Designing a minibinder against the small subunit of acetolactate synthase

The target was the small, regulatory subunit of acetolactate synthase from Pseudomonadota, and the binder was a 68-residue miniprotein.

Target sequence: MSDIIKKHVIAVLIDNEFGALARVVELFSARGYNIETLCVAPIASDKKISRITITTYGTDKTIELICKLLQRIVPVHTSAELTSSYGYIERELALVQIVGDNKLVDNAKKALGNIRCELVDQEEDSWVFEIIGNSNEIENAIKTLENYGLATVSRTGIAAGFRGKKRLY

Starting binder sequence: HHPTKIKISVIPFKRKDAKGRRKTIIVVTIIIEMPSGRIYDINLWFEIDDEDPDKPVELINLSLRISN

Predicted complex (target, then binder):
Amino acid sequence: MSDIIKKHVIAVLIDNEFGALARVVELFSARGYNIETLCVAPIASDKKISRITITTYGTDKTIELICKLLQRIVPVHTSAELTSSYGYIERELALVQIVGDNKLVDNAKKALGNIRCELVDQEEDSWVFEIIGNSNEIENAIKTLENYGLATVSRTGIAAGFRGKKRLY
Amino acid sequence: HHPTKIKISVIPFKRKDAKGRRKTIIVVTIIIEMPSGRIYDINLWFEIDDEDPDKPVELINLSLRISN
């Protein structure tokens, strides 16, 4: 257990209802815990359960307390920290819009290197690419594209999971 | 104090789901910049089933990023 402030990733399973997300956010706000990112999506076709993925900075003790407090929220089914000593898997999808001609776009793609990148829409001088990577890879890609007519960035937030056989549910 | 800048962007695109059904995805991005320099980056992903006009639009992903 450490007093060092570092990045933590928390996964929360919650009822898919309007008040449920607000109670999770209020827990962070009321106690002065900062949210860096928050992502919510349904986990099943029936849309009754959602997974929240939160990134925040704090000590190990603070995150342990946050997870315990989250468990006490009635619509919360489970919560867990994914940034344990065993590592975790992180992926994020972003849509990036580039405005420019074919030459600019070709140079942008070369500058991005090997990141997973797919053209998903094109009209006139507008080009929308889908990129996939971890948060650092997405950040680096966005920074690179600032030199190549970057107009809009839309990030899904991270999808994160345990490595190995460990399960959230 | 109130925001110094608000930008809203909308990007639609077509895709097929795992079963081959045609879908339209609409991504709404809202950027809010505060006088402190704090930035809120909100992304909403909506899905429309192009093959079922009676099905309501679905919110399939919501994200928030906060930076200074």
């Amino acid at each position: 257990m450490s007093d060092i402030i570092k990045k933590h990733v928390i996964a929360v399973l919650i009822d898919n209802e309007f008040g449920a997300l607000a109670r999770v956010v209020e827990l962070f706000s009321a106690r002065g815990y900062n949210i860096e990112t928050l992502c919510v999506a349904p986990i099943a076709s029936d849309k009754k359960i959602s997974r929240i993925t939160i990134t925040t900075y704090g000590t190990d003790k603070t995150i342990e307390l946050i997870c315990k407090l989250l468990q006490r929220i009635v619509p919360v089914h489970t919560s867990a920290e994914l940034t344990s000593s065993y590592g975790y898997i992180e992926r994020e999808l972003a849509l990036v819009q580039i405005v420019g001609d074919n030459k600019l776009v070709d140079n942008a793609k070369k500058a991005l290197g090997n990141i997973r990148c797919e053209l998903v829409d094109q009209e006139e001088d507008s080009w929308v690419f889908e990129i996939i990577g971890n948060s650092n890879e997405i950040e680096n890609a966005i920074k690179t594209l600032e030199n190549y007519g970057l107009a809009t960035v839309s990030r899904t937030g991270i999808a994160a999971g345990f490595r190995g056989k460990k399960r959230l549910y | 104090h109130h925001p110094t800048k608000i930008k809203i962007s909308v990007i639609p695109f077509k895709r097929k789901d795992a079963k081959g059904r045609r879908k339209t995805i609409i991504v709404v991005t809202i950027i809010i910049e505060m006088p402190s320099g704090r930035i809120y980056d909100i992304n909403l992903w909506f899905e429309i089933d192009d093959e079922d006009p009676d099905k309501p639009v679905e919110l399939i992903n919501l994200s928030l990023r906060i930076s200074n």

The site consisted mostly of target strands. One ran from Glu36 to Pro42, while others carried Leu95, Val128 and the stretch from Ala151 to Arg155. The binder's fourth strand paired with the first of these, its Leu62, Leu64 and Ile66 making backbone hydrogen bonds to target Val40, Leu38 and Glu36. Binder Ile11, Phe13, Val27 and Trp45 covered a largely hydrophobic patch around target Leu95.

All structures and binding changes here were computed predictions, and none was measured. Each variant was built from and compared with the working design, the best one so far, which was initially the starting binder.

The first variant combined N43Q and I66N, and predicted binding was much weaker. Binder Asn43 had rested against target Ser154, and Ile66 had paired with target Glu36. Asparagine suits strands less well than isoleucine and may have loosened the pairing, but the variant could not be placed reliably on the target.

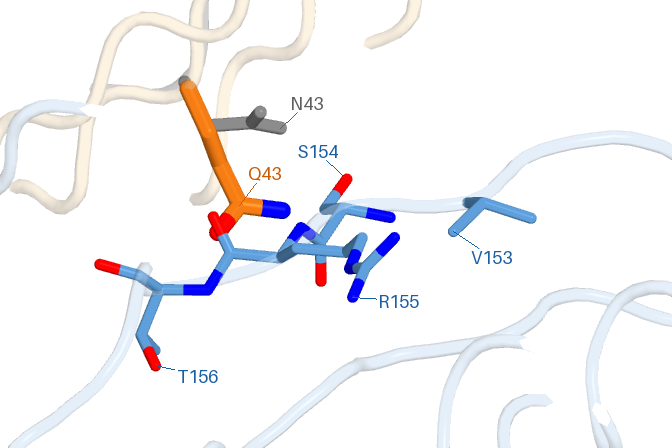
N43Q overlaid on the earlier pose near target Ser154 and Arg155, with the old side chain gray, the new one orange and target residues blue. Here and below, any dashes link polar atoms that lie close in one sampled model; the text goes by what most predictions agree on, which may be fewer bonds.

With N61T and R65T, predicted affinity was far lower, and the binder's position was uncertain. Binder Asn61 had only grazed the target, whereas Arg65 had formed salt bridges with target Glu92 and Glu139, despite the nearby positive charge of target Arg155. Short, neutral threonine cannot supply those bridges, making R65T the likelier cause.

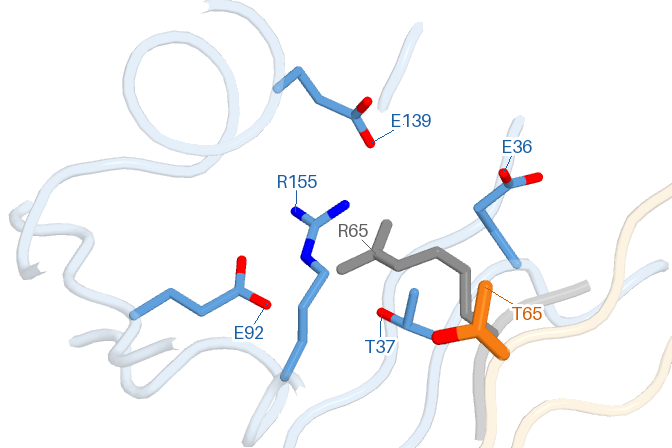
R65T beside target Thr37, Glu92, Glu139 and Arg155.

S9N with N61I was predicted to be harmless but no help. Binder Asn9 and Ile61 made fuller contact with target Thr152 and Thr156, respectively, while binder Thr29 lost its hydrogen bond to target Ser154. These effects may have cancelled, and neither change was kept.

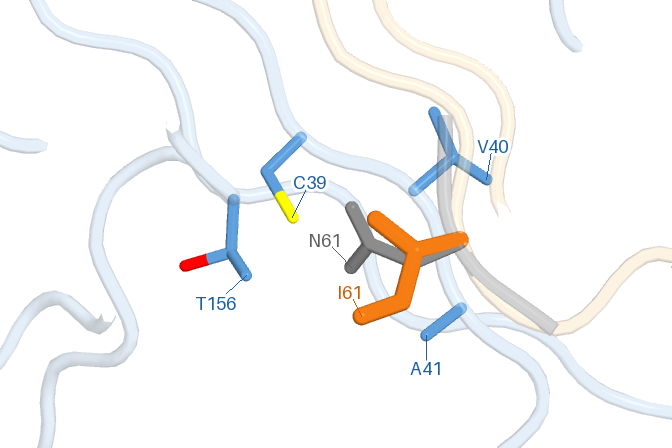
N61I near target Cys39, Val40, Ala41 and Thr156.

Pairing S63K with L64F made the modelled interaction much weaker, with no dependable binding geometry. Binder Ser63 had hydrogen-bonded to the backbone of target Arg155 and nestled against Thr156, and binder Leu64 had paired with target Leu38. Larger side chains may have crowded this junction.

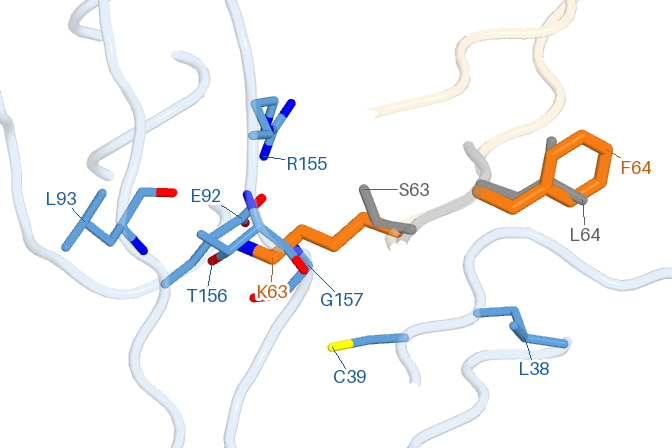
S63K and L64F overlaid on the earlier pose near target Leu38, Arg155 and Thr156.

L62K and S63M were also expected to hurt badly, and left the binder without a credible placement. Lysine put a charge where binder Leu62 had paired with hydrophobic target Val40, and methionine removed the hydroxyl of binder Ser63. Either could have disturbed the paired strands.

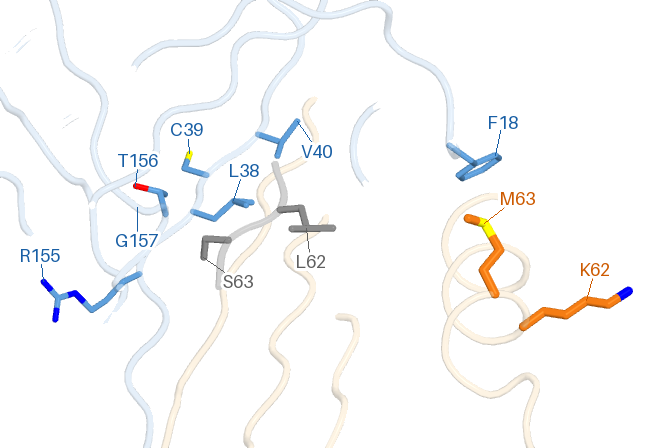
L62K and S63M overlaid on the earlier pose near target Val40, Arg155 and Thr156.

For N43K, E58H and L62M, predicted affinity was much lower. Binder Glu58 had formed a salt bridge with target Lys47, which histidine would not replace, and binder Lys43 would bring positive charge near target Arg155. With no reliable complex to inspect, both explanations remained tentative.

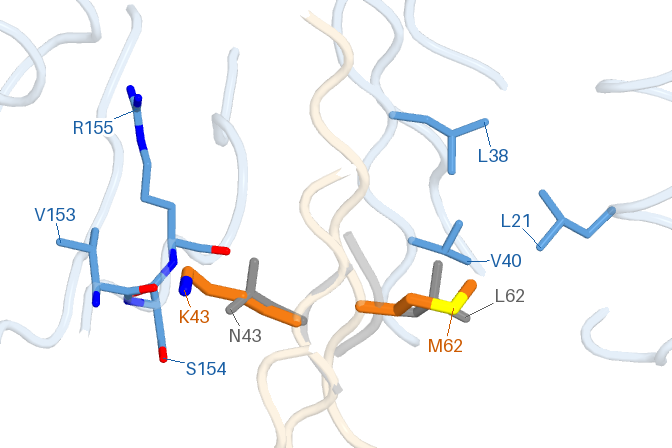
N43K and L62M overlaid on the earlier pose near target Leu38, Val40, Ser154 and Arg155.

I60F, N61V and R65E together were predicted to be very harmful, and the arrangement of the complex was unresolved. Binder Ile60 and Asn61 had only brushed the target around Val40. The charge reversal at binder position 65 was the main suspect, since glutamate would face target Glu92 and Glu139.

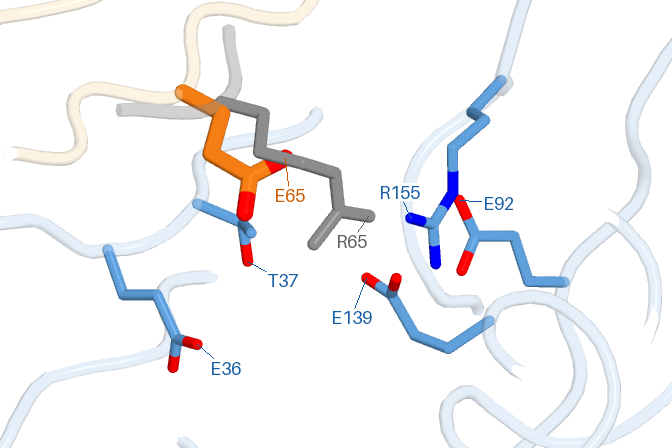
R65E overlaid on the earlier pose near target Glu92, Glu139 and Arg155.

With F13V and W45F, predicted binding was stronger, and this variant became the working design. Binder Val13 kept its predecessor's contact with target Val120 but no longer reached Leu95. Binder Phe45 lay against target Arg155 and Thr156, whereas tryptophan had touched Leu93, Leu95 and Thr156. Smaller hydrophobic groups may have seated better, though neither change was tested alone.

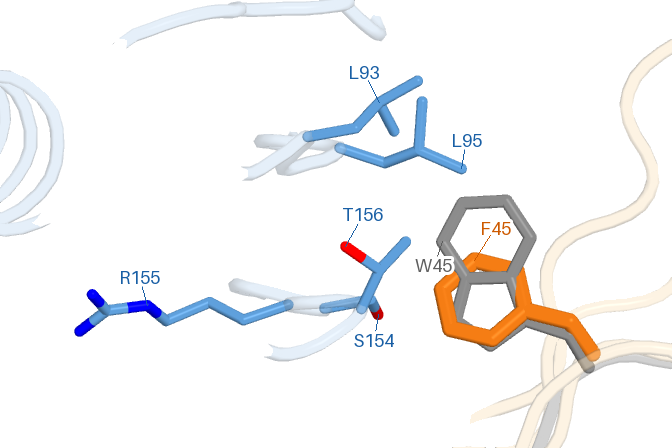
W45F among target Leu93, Leu95, Arg155 and Thr156.

Adding R15L, F45M and I66K made predicted binding far weaker and the binder's placement unreliable. The changes removed the salt bridge from binder Arg15 to target Glu130, the ring beside target Arg155, and a strand-favoring residue opposite target Glu36. Any of these losses could have mattered.

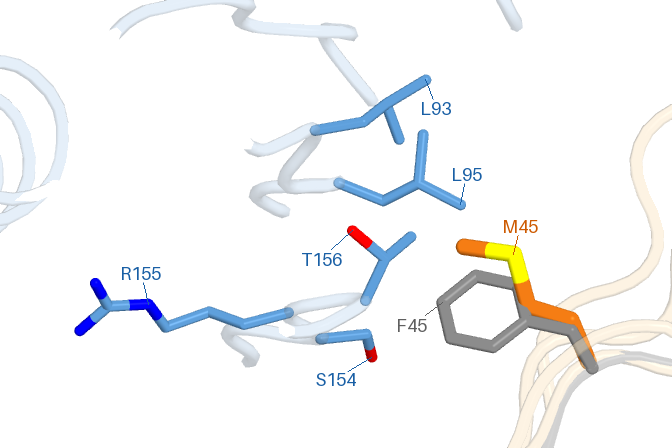
F45M overlaid on the earlier pose near target Leu95, Arg155 and Thr156.

After R65N and I66H, the modelled interaction was much weaker, again without a trustworthy structure. Asparagine could not reproduce the salt bridges from binder Arg65 to target Glu92 and Glu139, and histidine may have supported the pairing with target Glu36 less well than isoleucine.

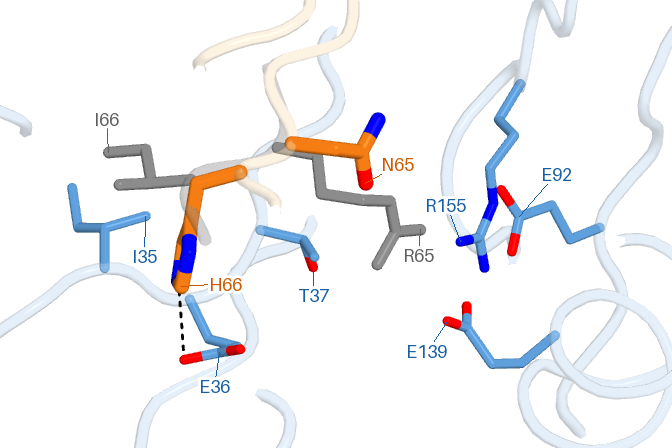
R65N and I66H near target Glu36, Glu92 and Glu139.

F45M with E58H gave far lower predicted affinity. Binder Met45 kept contact with target Thr156 but lost Arg155, and binder His58 only skimmed target Lys47, without a salt bridge. Binder Ser63 also lost contact with target Thr156. The ring, the negative charge or both were probably useful.

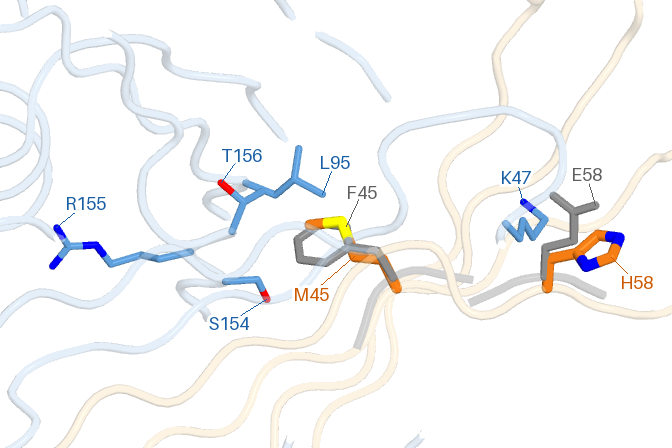
F45M and E58H with target Lys47, Arg155 and Thr156.

H1S and P12R were predicted to be helpful, and both were carried forward. Direct contacts did not explain this: binder position 1 had no steady partner, and position 12 only grazed target Asp121 before and after. Elsewhere, binder Ile11 gained contact with target Leu95, and binder Val27 with target Ser154. Removing proline, which disrupts strand hydrogen bonding, may have let the first strand settle.

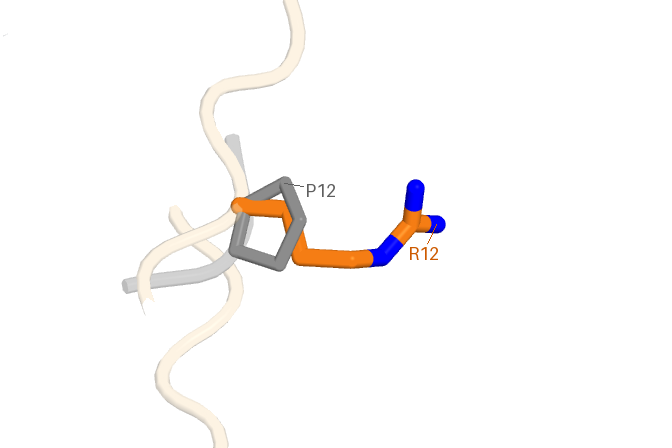
P12R, with no target residue close enough to be drawn.

Predicted affinity with I11L, V27A and V57P was higher, and all three joined the working design. Binder Leu11 added target Gln97 to the existing contacts with Leu95, Val128 and Thr152. Binder Ala27 drew back from target Ser154, and position 57, in a loop, still had no steady partner. Meanwhile, binder Asn43 gained contact with target Arg155, and Phe45 with target Leu95. Alanine may have made room for its neighbors.

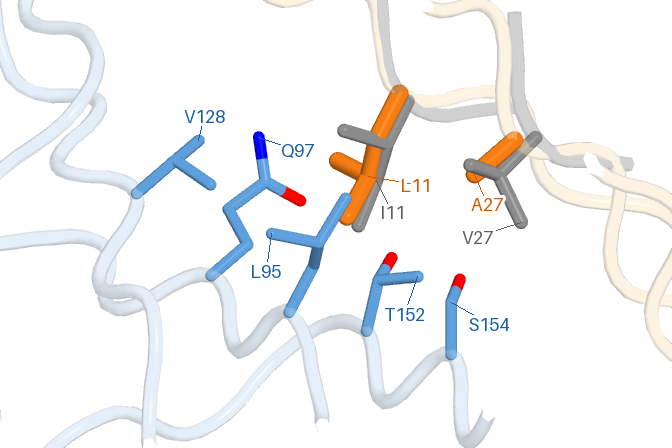
I11L and V27A near target Leu95, Gln97, Val128, Thr152 and Ser154.

L11F, E58Q and L64F left the modelled interaction much weaker. The new binder rings reached further, Phe11 to target Ser154 and Phe64 to target Ile35 and Leu38. However, neutral binder Gln58 lost the salt bridge to target Lys47, and binder Ser63 slipped off target Thr156. Extra contact evidently did not guarantee a better fit.

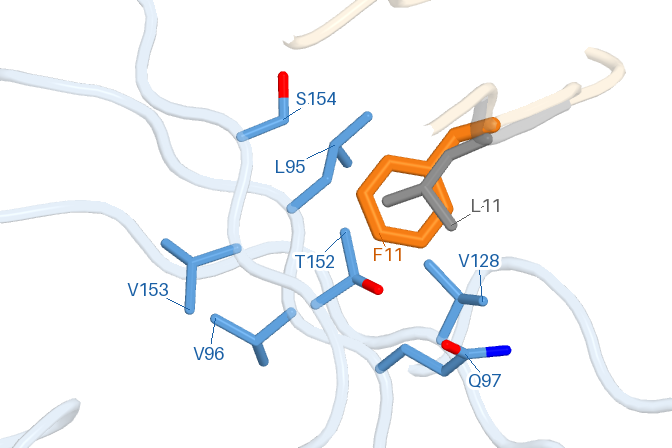
L11F among target Leu95, Gln97, Val128, Thr152 and Ser154.

R12H with N43E was expected to hurt. Binder His12 stayed marginal to target Asp121. Binder Glu43 hydrogen-bonded to target Ser154 in place of asparagine's bond to the Arg155 backbone, and binder Thr29 lost its own bond to Ser154. Binder Ser63 traded close contact with target Thr156 for a hydrogen bond to its backbone. The rearranged network apparently suited the site less well.

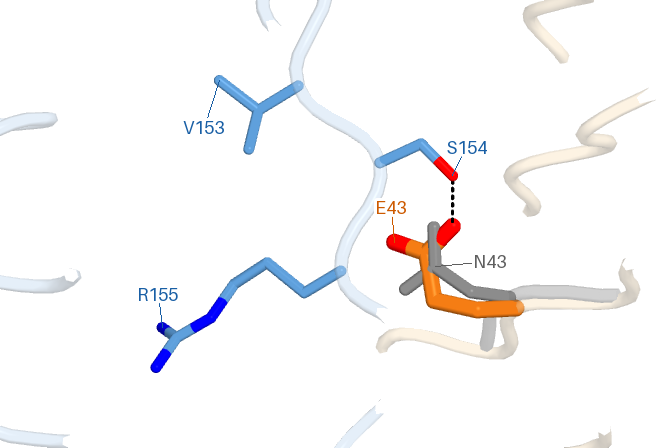
N43E beside target Val153, Ser154 and Arg155.

With K7V, A27I and I60Y, predicted binding was far weaker. Binder position 7 lost a faint contact with target Ala151, and Tyr60 stayed as peripheral as isoleucine had been. Binder Ile27 pressed against target Leu95 and Ser154, while binder Leu11 and Phe45 lost Leu95 and binder Asn43 lost close contact with target Arg155. This suggested that bulk at position 27 displaced its neighbors.

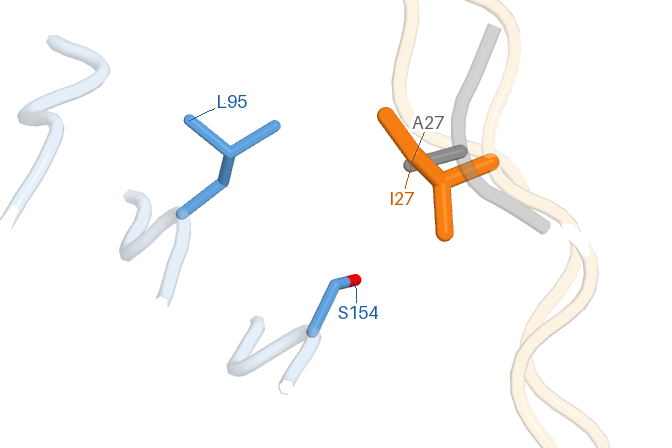
A27I next to target Leu95 and Ser154.

L62W and I66E were predicted to be very harmful, although both positions kept their backbone hydrogen bonds. Binder Trp62 added contacts with target Leu21, Leu38 and Val40, but Glu66 lost isoleucine's contact with target Ile35, and binder Ser63 again lost target Thr156. The large ring may have shifted the strand, or glutamate may have sat poorly near target Glu36.

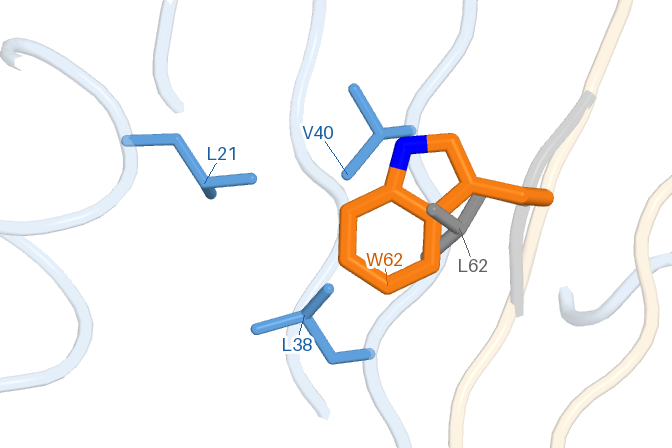
L62W among target Leu21, Leu38 and Val40.

The best design overall therefore carried H1S, I11L, P12R, F13V, V27A, W45F and V57P. Its predicted binding was far stronger than that of the start, and its interface was modelled with confidence.

Final binder sequence: SHPTKIKISVLRVKRKDAKGRRKTIIAVTIIIEMPSGRIYDINLFFEIDDEDPDKPPELINLSLRISN

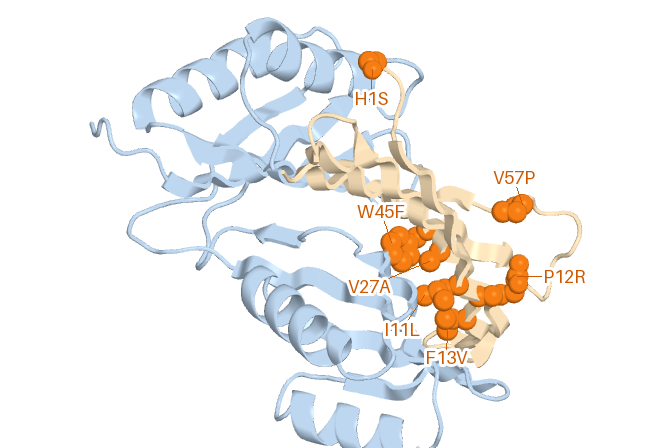
The final complex, with the target pale blue, the binder pale orange and side chains that differ from the start as orange spheres.

Because changes always came in groups, preferences at single positions remain inferences. The predictions favored a binder strand paired with target Glu36, Leu38 and Val40, carrying Leu62, Leu64 and Ile66, with small Ser63 beside target Arg155 and Thr156. They favored complementary charges, with binder Arg65 facing target Glu92, Glu58 facing target Lys47 and, less certainly, Arg15 facing target Glu130. Around target Leu95, Val120 and Val128, they favored moderate hydrophobic side chains, namely binder Leu11, Val13 and Phe45, with small Ala27 among them. Neutral, polar binder Thr29 and Asn43 suited target Ser154 and the Arg155 backbone. The predictions argued against losing the salt bridges, putting bulkier or charged groups at binder positions 62 to 64, making position 66 polar, enlarging position 27 or keeping proline at position 12.